The surface this nanobody came to cover was a stretch of beta strands and adjoining loops on a DUF1425 domain-containing protein from Granulicella. It offered a mixed chemistry: acidic side chains, several aromatic rings, and small residues that left the main chain within reach.

Here was the target: MNRMRLLAGAGVVMVLAGVSGCRSPYVQADVKNASGATVNLVEVDYPSASFGVQSLAPGAEFHYRFKILGEGETQILWTDAAEKQHTVKGPSLHEGLQGPLMVTITGATATWETQLH

And here was the starting nanobody: EVQLVESGGGLVQAGESLRLSCAASGSISKFHTTGWYRQPPGKQREGVAAIFRGGGEIYAESVKGRFAISKANAKNTVYLQMNSLRPEDTAVYYCKVRVGGVRYWGQGTQVTVSS

Predicted starting complex, target first:
């Protein structure tokens, strides 16, 4: 089983009885902490709302799904173990996109990966 | 345009409680995310608490168990109950709301906690 991005990946198409060309009408978001220390006050902003988690241990992931209403930028905010706040802007999204979106906190910054359509 | 007015700050002794209010006015249809931030003397503004559209709440480690965020949607008002206050909680407290991708900040209310 591949991670979120591989739900759209080359792996298989399979799903064989009716290939899953039918996708969820939602963005499947995954937030991963690869910073090596616990992060706190993790918040992801998307065009129509936000979601968040109190803390995210090293190596942990948080899964969330949302519909995009309207258009706008994304961003992620978190507080590191030294109590310093970080904000990293992500991709601009528009209404109707669906599929996997991943954001990984890597330390003082974060990287975004999407396979939205 | 949304305008935010914080109230409820003041000078208190350590161990006491305060309740901050943040009333939103203007053409707001509903809050999606609301939060409280604070700026201690000589420091950068830091997050204190937030409540998300789905009801999830998050808190800074330093205030967990002592502070509680809540909202009254019918009044477009966000509250911060602050119990067991400590001198390090001294700061200007700001509310933030996010509506339609736009962030709005209040002017802030001073909380001073003496030992």
């Amino acid at each position: 089983m591949n991670r979120m991005r591989l739900l759209a990946g080359a792996g298989v198409v399979m799903v064989l009885a009716g290939v899953s060309g039918c996708r969820s009408p939602y963005v499947q978001a995954d937030v991963k902490n690869a910073s090596g220390a616990t992060v706190n006050l993790v918040e992801v902003d998307y065009p129509s709302a936000s979601f968040g988690v109190q803390s995210l241990a090293p190596g942990a992931e948080f899964h969330y799904r949302f519909k995009i209403l309207g258009e706008g930028e994304t961003q992620i905010l978190w507080t590191d173990a030294a109590e310093k706040q970080h904000t990293v802007k992500g991709p601009s999204l528009h209404e109707g996109l669906q599929g996997p979106l991943m954001v990984t906190i890597t330390g003082a910054t974060a990287t975004w990966e999407t396979q939205l359509h | 345009e949304v305008q935010l007015v914080e109230s409820g700050g003041g000078l208190v002794q350590a161990g006491e409680s305060l309740r901050l209010s943040c009333a939103a006015s203007g053409s707001i249809s509903k809050f999606h995310t609301t939060g409280w931030y604070r700026q201690p003397p000589g420091k950068q503004r830091e997050g204190v608490a937030a409540i998300f559209r789905g009801g999830g709440e998050i808190y800074a480690e330093s205030v967990k168990g002592r502070f509680a965020i809540s909202k009254a949607n019918a009044k477009n008002t966000v509250y911060l109950q602050m119990n067991s206050l400590r001198p390090e909680d001294t700061a200007v407290y700001y509310c933030k709301v996010r509506v339609g991708g736009v962030r709005y900040w209040g002017q802030g209310t001073q909380v001073t906690v003496s030992s």

Every structure and every effect on binding described here came from a computer prediction, and none from an experiment. A script chose the substitutions and applied them to the best design so far, the current lead. Residues were numbered straight along each chain, without an antibody numbering scheme.

The first trial put tryptophan in place of Phe52, in the binder's CDR2 loop, and predicted binding was reduced. Neither the starting design nor the variant could be placed reliably on the target, so there were no contacts to explain why the larger ring did worse.

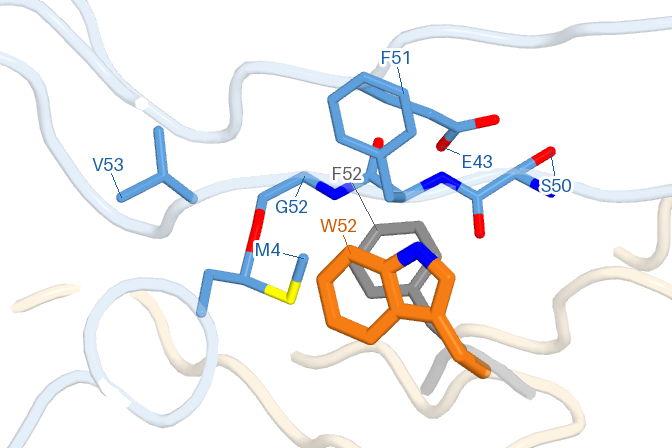
Tryptophan (orange) in place of the binder's Phe52 (gray), with target residues in blue, including Glu43 and Ser50 to Val53. Here and below, any dashes link polar atoms that lie close in one sampled model; the text counts only contacts that most of the models share.

The second trial, tyrosine in place of Ile58 further along CDR2, was predicted to impair binding. A branched aliphatic side chain had become an aromatic one with a hydroxyl, but where it sat on the target remained uncertain.

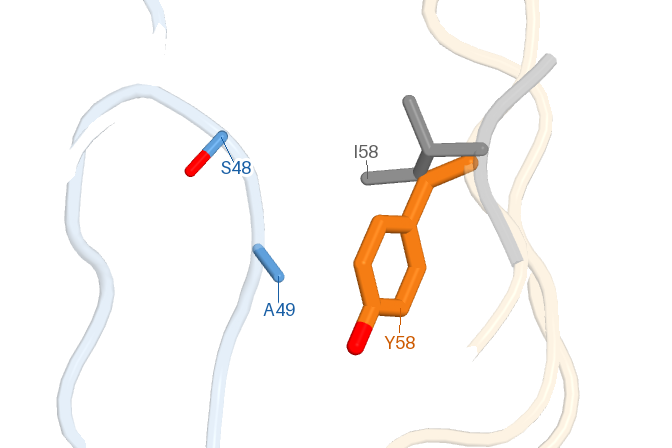
Tyrosine in place of Ile58, with the old binder laid onto the new pose and target Ser48 and Ala49 drawn.

With aspartate in place of Phe52, the third trial, predicted affinity decreased. Trading a hydrophobic ring for a short acid produced no dependable complex to inspect.

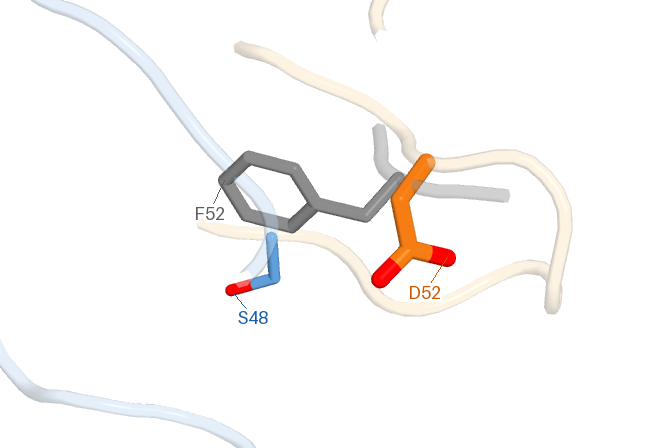
Aspartate in place of Phe52, with the old binder laid onto the new pose and target Ser48 drawn.

The fourth trial put valine in place of Ile58, and the predicted effect was negative. Valine kept the branching and dropped a single carbon, but with the binder's position unresolved, the loss could not be traced to a contact.

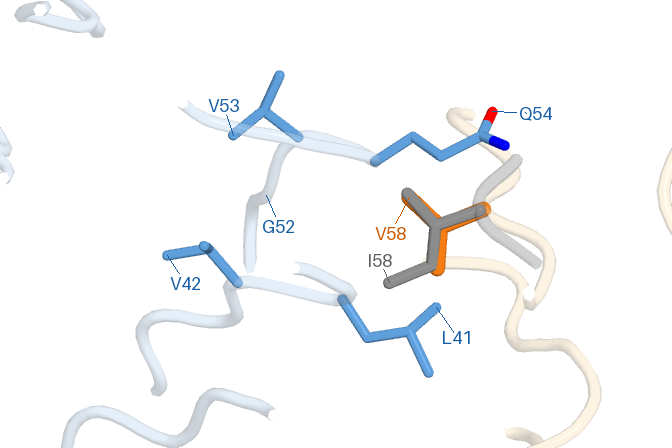
Valine in place of Ile58, with target Leu41, Val42 and Gly52 to Gln54.

The fifth trial combined aspartate in place of Phe52 with valine in place of Tyr59, and the result was expected to be a weaker binder. CDR2 lost both rings, and the placement stayed in doubt. Aspartate had already done poorly alone, so little could be learned about the valine.

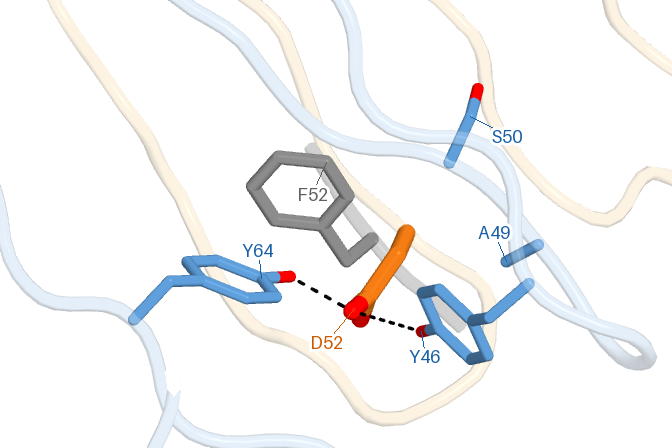
Aspartate in place of Phe52, with the old binder laid onto the new pose and target Tyr46, Ala49, Ser50 and Tyr64 drawn.

Glutamate in place of Phe52, the sixth trial, was predicted to impair binding. The longer acid gave no clearer picture of the complex than the shorter one had, and the starting design remained the current lead.

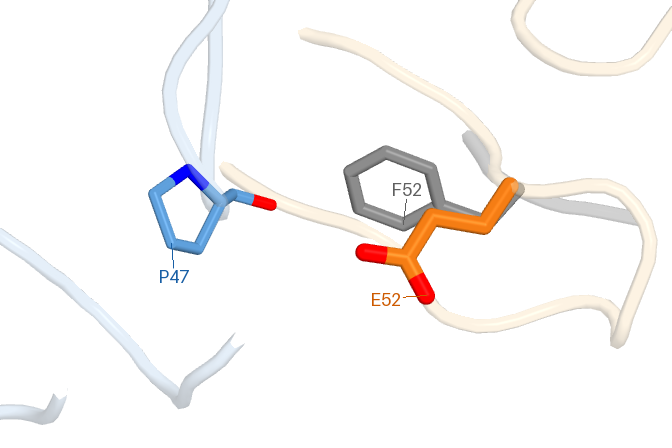
Glutamate in place of Phe52, with the old binder laid onto the new pose and target Pro47 drawn.

The seventh trial put serine in place of Thr33, in CDR1, and predicted binding was improved. For the first time the nanobody took up a well-defined position, with Ser33 just grazing the target's Glu43 and Ser50. Serine kept threonine's hydroxyl and shed its methyl group, which suggested that space was tight beside these polar residues. This variant became the current lead.

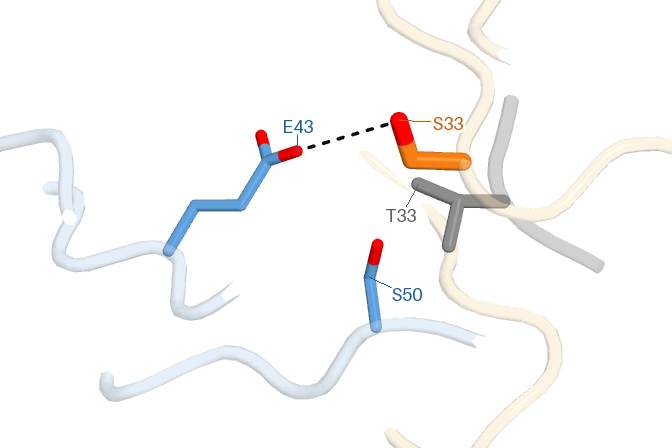
Serine in place of Thr33, with target Glu43 and Ser50.

In the eighth trial, leucine in place of Ile58 and arginine in place of Tyr59 left predicted binding essentially unchanged. Leucine lay against the target's Leu41, Gly52, Val53 and Gln54, just as isoleucine had. Arginine kept tyrosine's hydrogen bond to target Gln54, plausibly because that bond came from the binder's backbone. Elsewhere, the binder's Lys96 gained a salt bridge to target Glu43, with no evident net benefit. Neither substitution was carried forward.

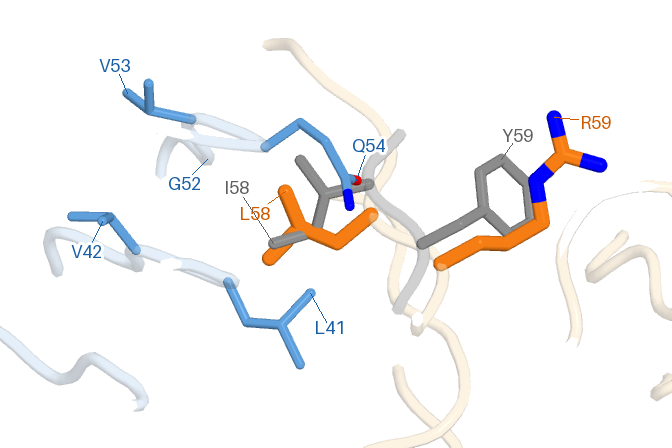
Leucine in place of Ile58 and arginine in place of Tyr59, with target Leu41, Val42 and Gly52 to Gln54.

The ninth trial put tyrosine in place of Phe52, and predicted affinity decreased. In the current lead, the phenylalanine ring rested on the target's Glu43, Ser50, Phe51 and Gly52. With only a hydroxyl added, the binder no longer had a reliable position, hinting at a close fit with little room for a polar tip.

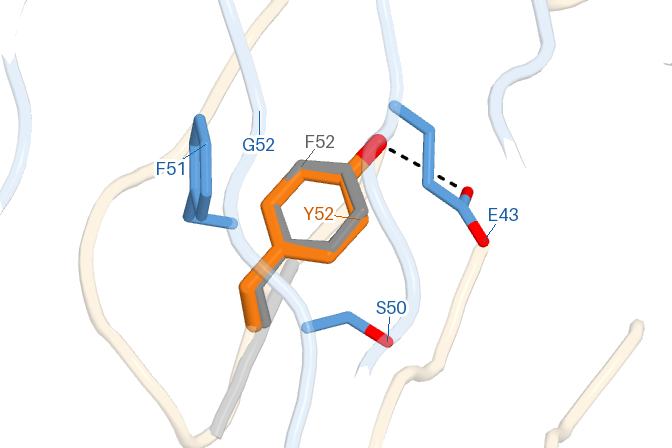
Tyrosine in place of Phe52, with target Glu43, Ser50, Phe51 and Gly52.

The tenth trial, threonine in place of Ser33 with valine in place of Thr34, had a negative predicted effect. Ser33 had lightly touched target Glu43 and Ser50, while its CDR1 neighbor Thr34 had no consistent partner on the target. The variant's placement was uncertain. Restoring the starting threonine could have been enough to cause that, so the valine's part remained unknown.

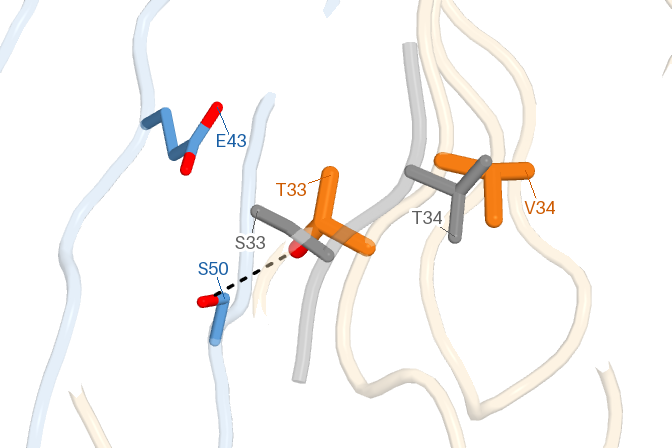
Threonine in place of Ser33 and valine in place of Thr34, with target Glu43 and Ser50.

The eleventh trial paired tryptophan in place of Phe52 with methionine in place of Arg103, in CDR3, and predicted binding was sharply reduced. Phenylalanine had covered the patch from target Glu43 across to Gly52, whereas arginine had only brushed target Gln75. No trustworthy complex remained. The bulky tryptophan was the likelier culprit, given the first trial, though methionine was never tested alone.

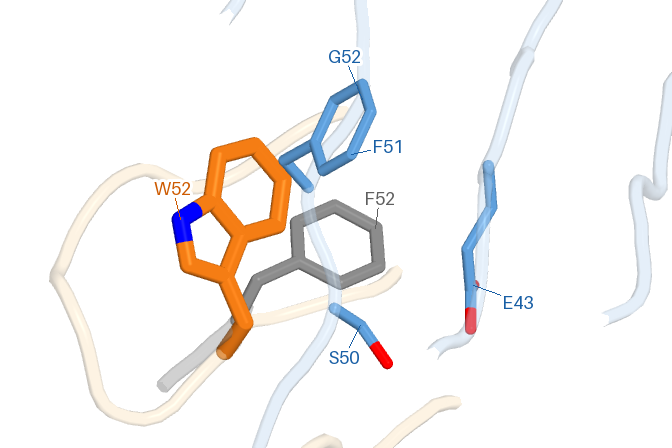
Tryptophan in place of Phe52, with target Glu43, Ser50, Phe51 and Gly52.

With tryptophan in place of Ser33, the twelfth trial was expected to yield a much weaker binder. The light contact with target Glu43 and Ser50 gave way to an unresolved interface, probably because so large a ring could not fit where serine had.

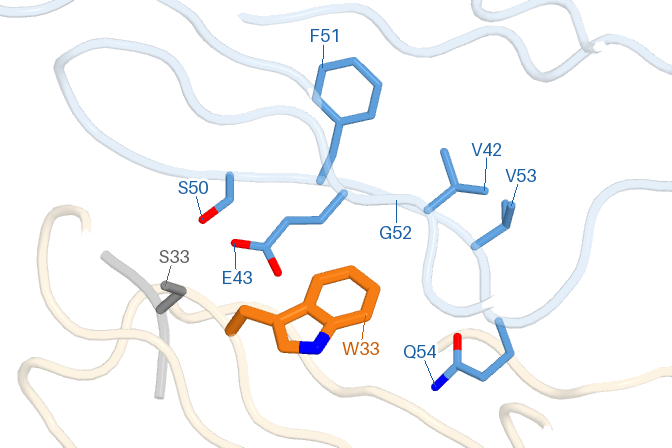
Tryptophan in place of Ser33, with target Val42, Glu43 and Ser50 to Gln54.

Valine in place of Phe52, the thirteenth trial, was predicted to impair binding severely. The nanobody again lost its defined position. Valine was hydrophobic too, but presumably too short to lie across target Glu43 and Ser50 to Gly52 as the flat ring had.

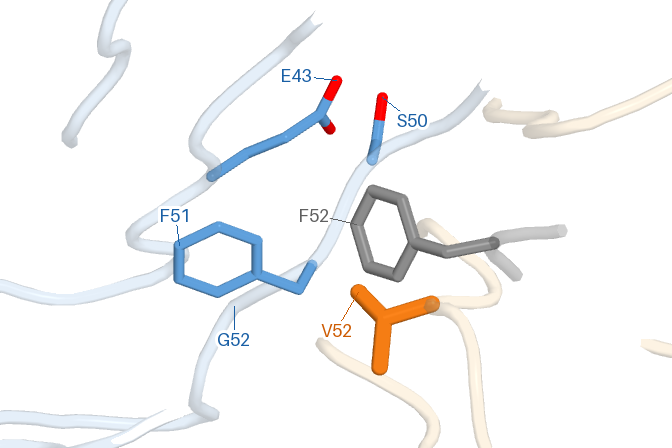
Valine in place of Phe52, with target Glu43, Ser50, Phe51 and Gly52.

The fourteenth trial put leucine in place of Ser33, and predicted affinity decreased. This variant could not be located reliably on the target either. Threonine, tryptophan and leucine were all larger than serine, so limited room next to target Glu43 and Ser50 was the simplest reading.

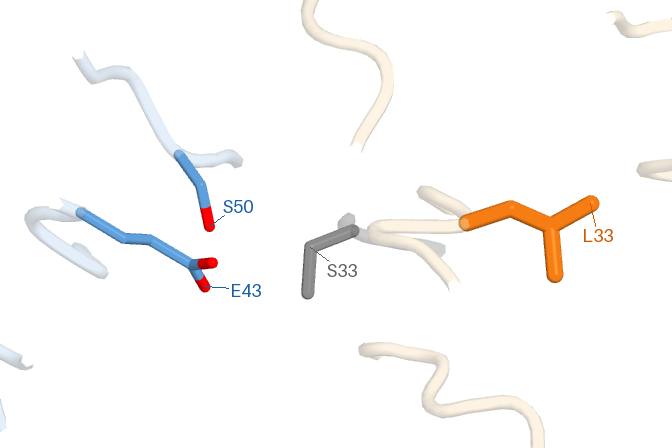
Leucine in place of Ser33, with target Glu43 and Ser50.

For arginine in place of Phe52, the fifteenth trial, the predicted effect was strongly negative. You might have imagined a salt bridge to target Glu43, which the phenylalanine had touched, but no credible complex emerged. A flexible, charged chain apparently could not stand in for the ring's packing.

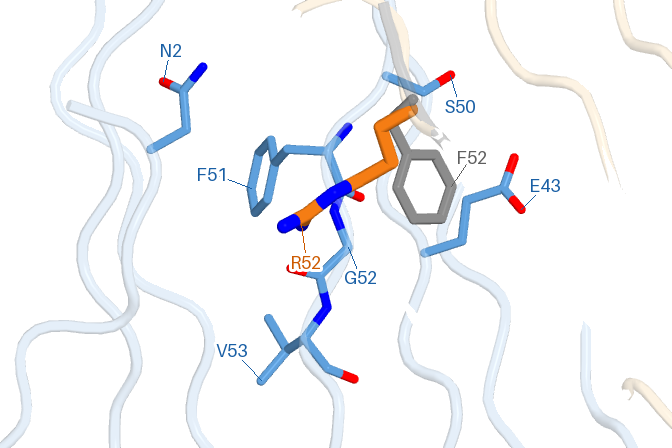
Arginine in place of Phe52, with the variant laid onto the earlier design's pose and target residues including Glu43 and Ser50 to Val53.

The sixteenth trial put leucine in place of Gly55, in CDR2, and predicted affinity increased greatly. Glycine had made only glancing contact with the target's Ser50, Phe51, Gly52 and Tyr64. Leucine settled its side chain against Tyr64, and its backbone hydrogen-bonded to the backbones of Ser50 and Gly52, much as neighboring strands pair in a sheet.

Notice that glycine had the same backbone groups available. Leucine probably helped by restricting a flexible loop and anchoring it on an aromatic ring, holding those groups where they could pair. The design with Ser33 and Leu55 became the current lead.

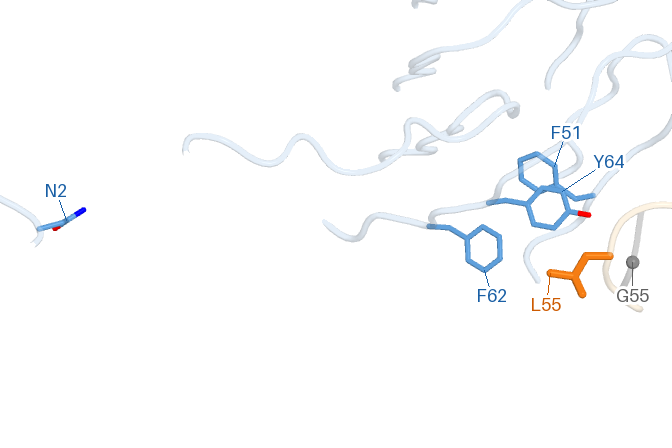
Leucine in place of Gly55, with target residues including Phe51, Phe62 and Tyr64.

The seventeenth trial, leucine in place of Phe52 with tyrosine in place of Leu55, was predicted to impair binding greatly. Leu52 still met target Glu43, Ser50 and Phe51, but no longer reached Gly52. Tyr55 leaned on target Phe51, Gly52 and Phe62 and hydrogen-bonded to the Gly52 backbone, yet the backbone pairing and Tyr64 contact at this position were gone. The binder's Arg53 also came off target Ala49, and its Ile58 off target Gly52. The whole loop seemed to sit less well, though the blame could not be divided between the substitutions.

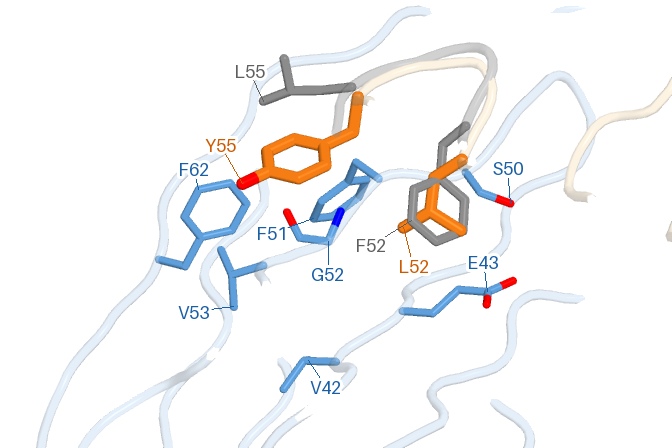
Tyrosine in place of Leu55 and leucine in place of Phe52, with target residues including Glu43, Ser50 to Val53 and Phe62.

The eighteenth trial brought asparagine in place of His32, in CDR1, and aspartate in place of Arg103, and predicted binding was improved. Histidine had lain against target Ser48 and Ala49 and hydrogen-bonded to the Ser48 backbone. Asparagine kept the Ala49 contact and bonded to the backbone of target Pro47 instead.

Meanwhile, CDR3 gave things up. Arg103 had by then formed a salt bridge with target Asp45, whereas aspartate made no lasting contact. The binder's Arg98 also lost hydrogen bonds to target Ser50 and to the backbones of Tyr46 and Ala49. The compact amide may have suited the target's loop, but the contacts did not really explain the gain, and neither substitution was tested alone. Both passed into the current lead.

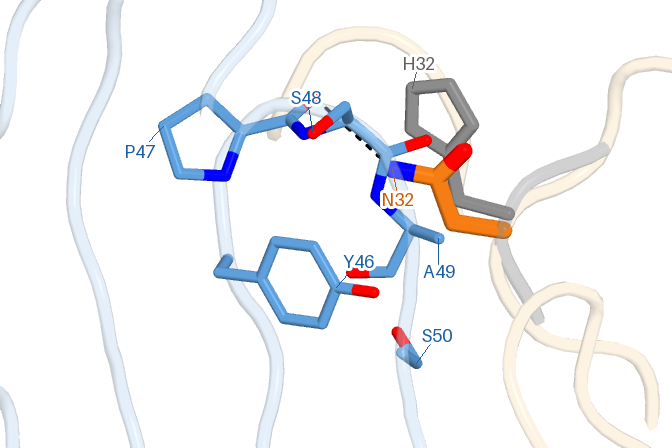
Asparagine in place of His32, with target Tyr46 to Ser50.

With glycine in place of Arg53 and asparagine in place of Gly56, both in CDR2, the nineteenth trial's variant was expected to be a far weaker binder. Arginine had hydrogen-bonded to the backbone of target Ser48 and rested on Ala49, and glycine did neither. Asn56 bonded to the backbone of target Gly52, which Gly56 had only skimmed, and the binder's Asn32 picked up a bond to the Ser48 backbone. But the binder's Gly54 and Leu55 both lost their backbone pairing with target Ser50, and Gly54 lost its bond to target Tyr64. The new bonds apparently could not make up for that, whichever substitution was responsible.

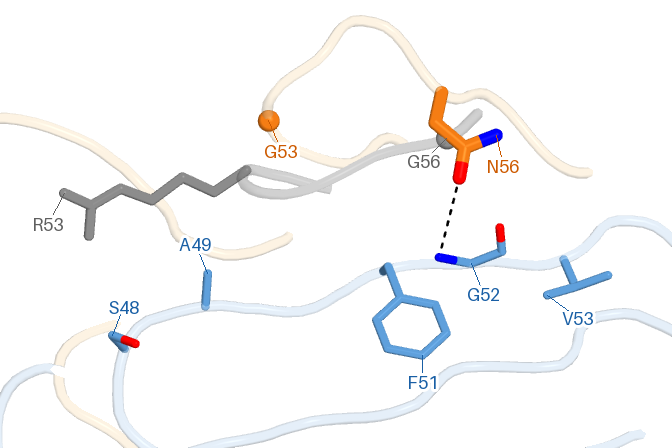
Glycine in place of Arg53 and asparagine in place of Gly56, with target Ser48, Ala49 and Phe51 to Val53.

The best design overall was therefore the one from the eighteenth trial, carrying Asn32, Ser33, Leu55 and Asp103. It was predicted to bind far better than the start, and its interface was modelled with confidence.

Its sequence was: EVQLVESGGGLVQAGESLRLSCAASGSISKFNSTGWYRQPPGKQREGVAAIFRGLGEIYAESVKGRFAISKANAKNTVYLQMNSLRPEDTAVYYCKVRVGGVDYWGQGTQVTVSS

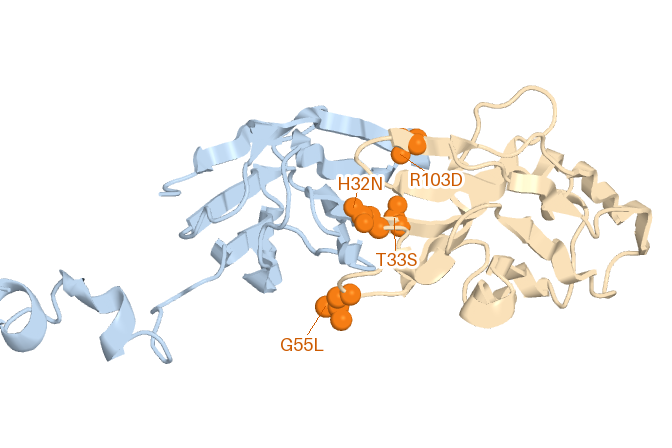
The whole final complex, with the target in pale blue, the binder in pale orange and side chains that differ from the start as orange spheres.

So what did this target want from a binder? Above all, the predictions favored a CDR2 laid along the target's strand from Ser50 to Gly52, with the binder's Gly54 and Leu55 pairing backbone to backbone. Position 55 did best with leucine, whose aliphatic side chain met target Phe62 and Tyr64 in the final complex. Position 52 called for phenylalanine's plain ring, since every variant with something larger, smaller or charged there fared worse. Around this core, the binder's Arg53 held target Ser48 and Ala49, Ile58 covered the patch around target Leu41 and Val53, and the backbone of Tyr59 bonded to target Gln54. Leucine and arginine together were tolerated at those last two positions.

In CDR1, the predictions favored a very small polar residue at position 33, where serine ended up hydrogen-bonded to target Glu43. Asn32, against the target's Pro47 and Ala49, was supported only in combination with Asp103. In CDR3, Arg98 supplied the final salt bridge to target Asp45, while the framework's Glu46 sat near target Glu83, a possible repulsion that no trial examined.

What the predictions disfavored was added bulk at position 33, any tested replacement of Phe52, and substitutions that disturbed the backbone pairing of CDR2, even when they brought new hydrogen bonds of their own.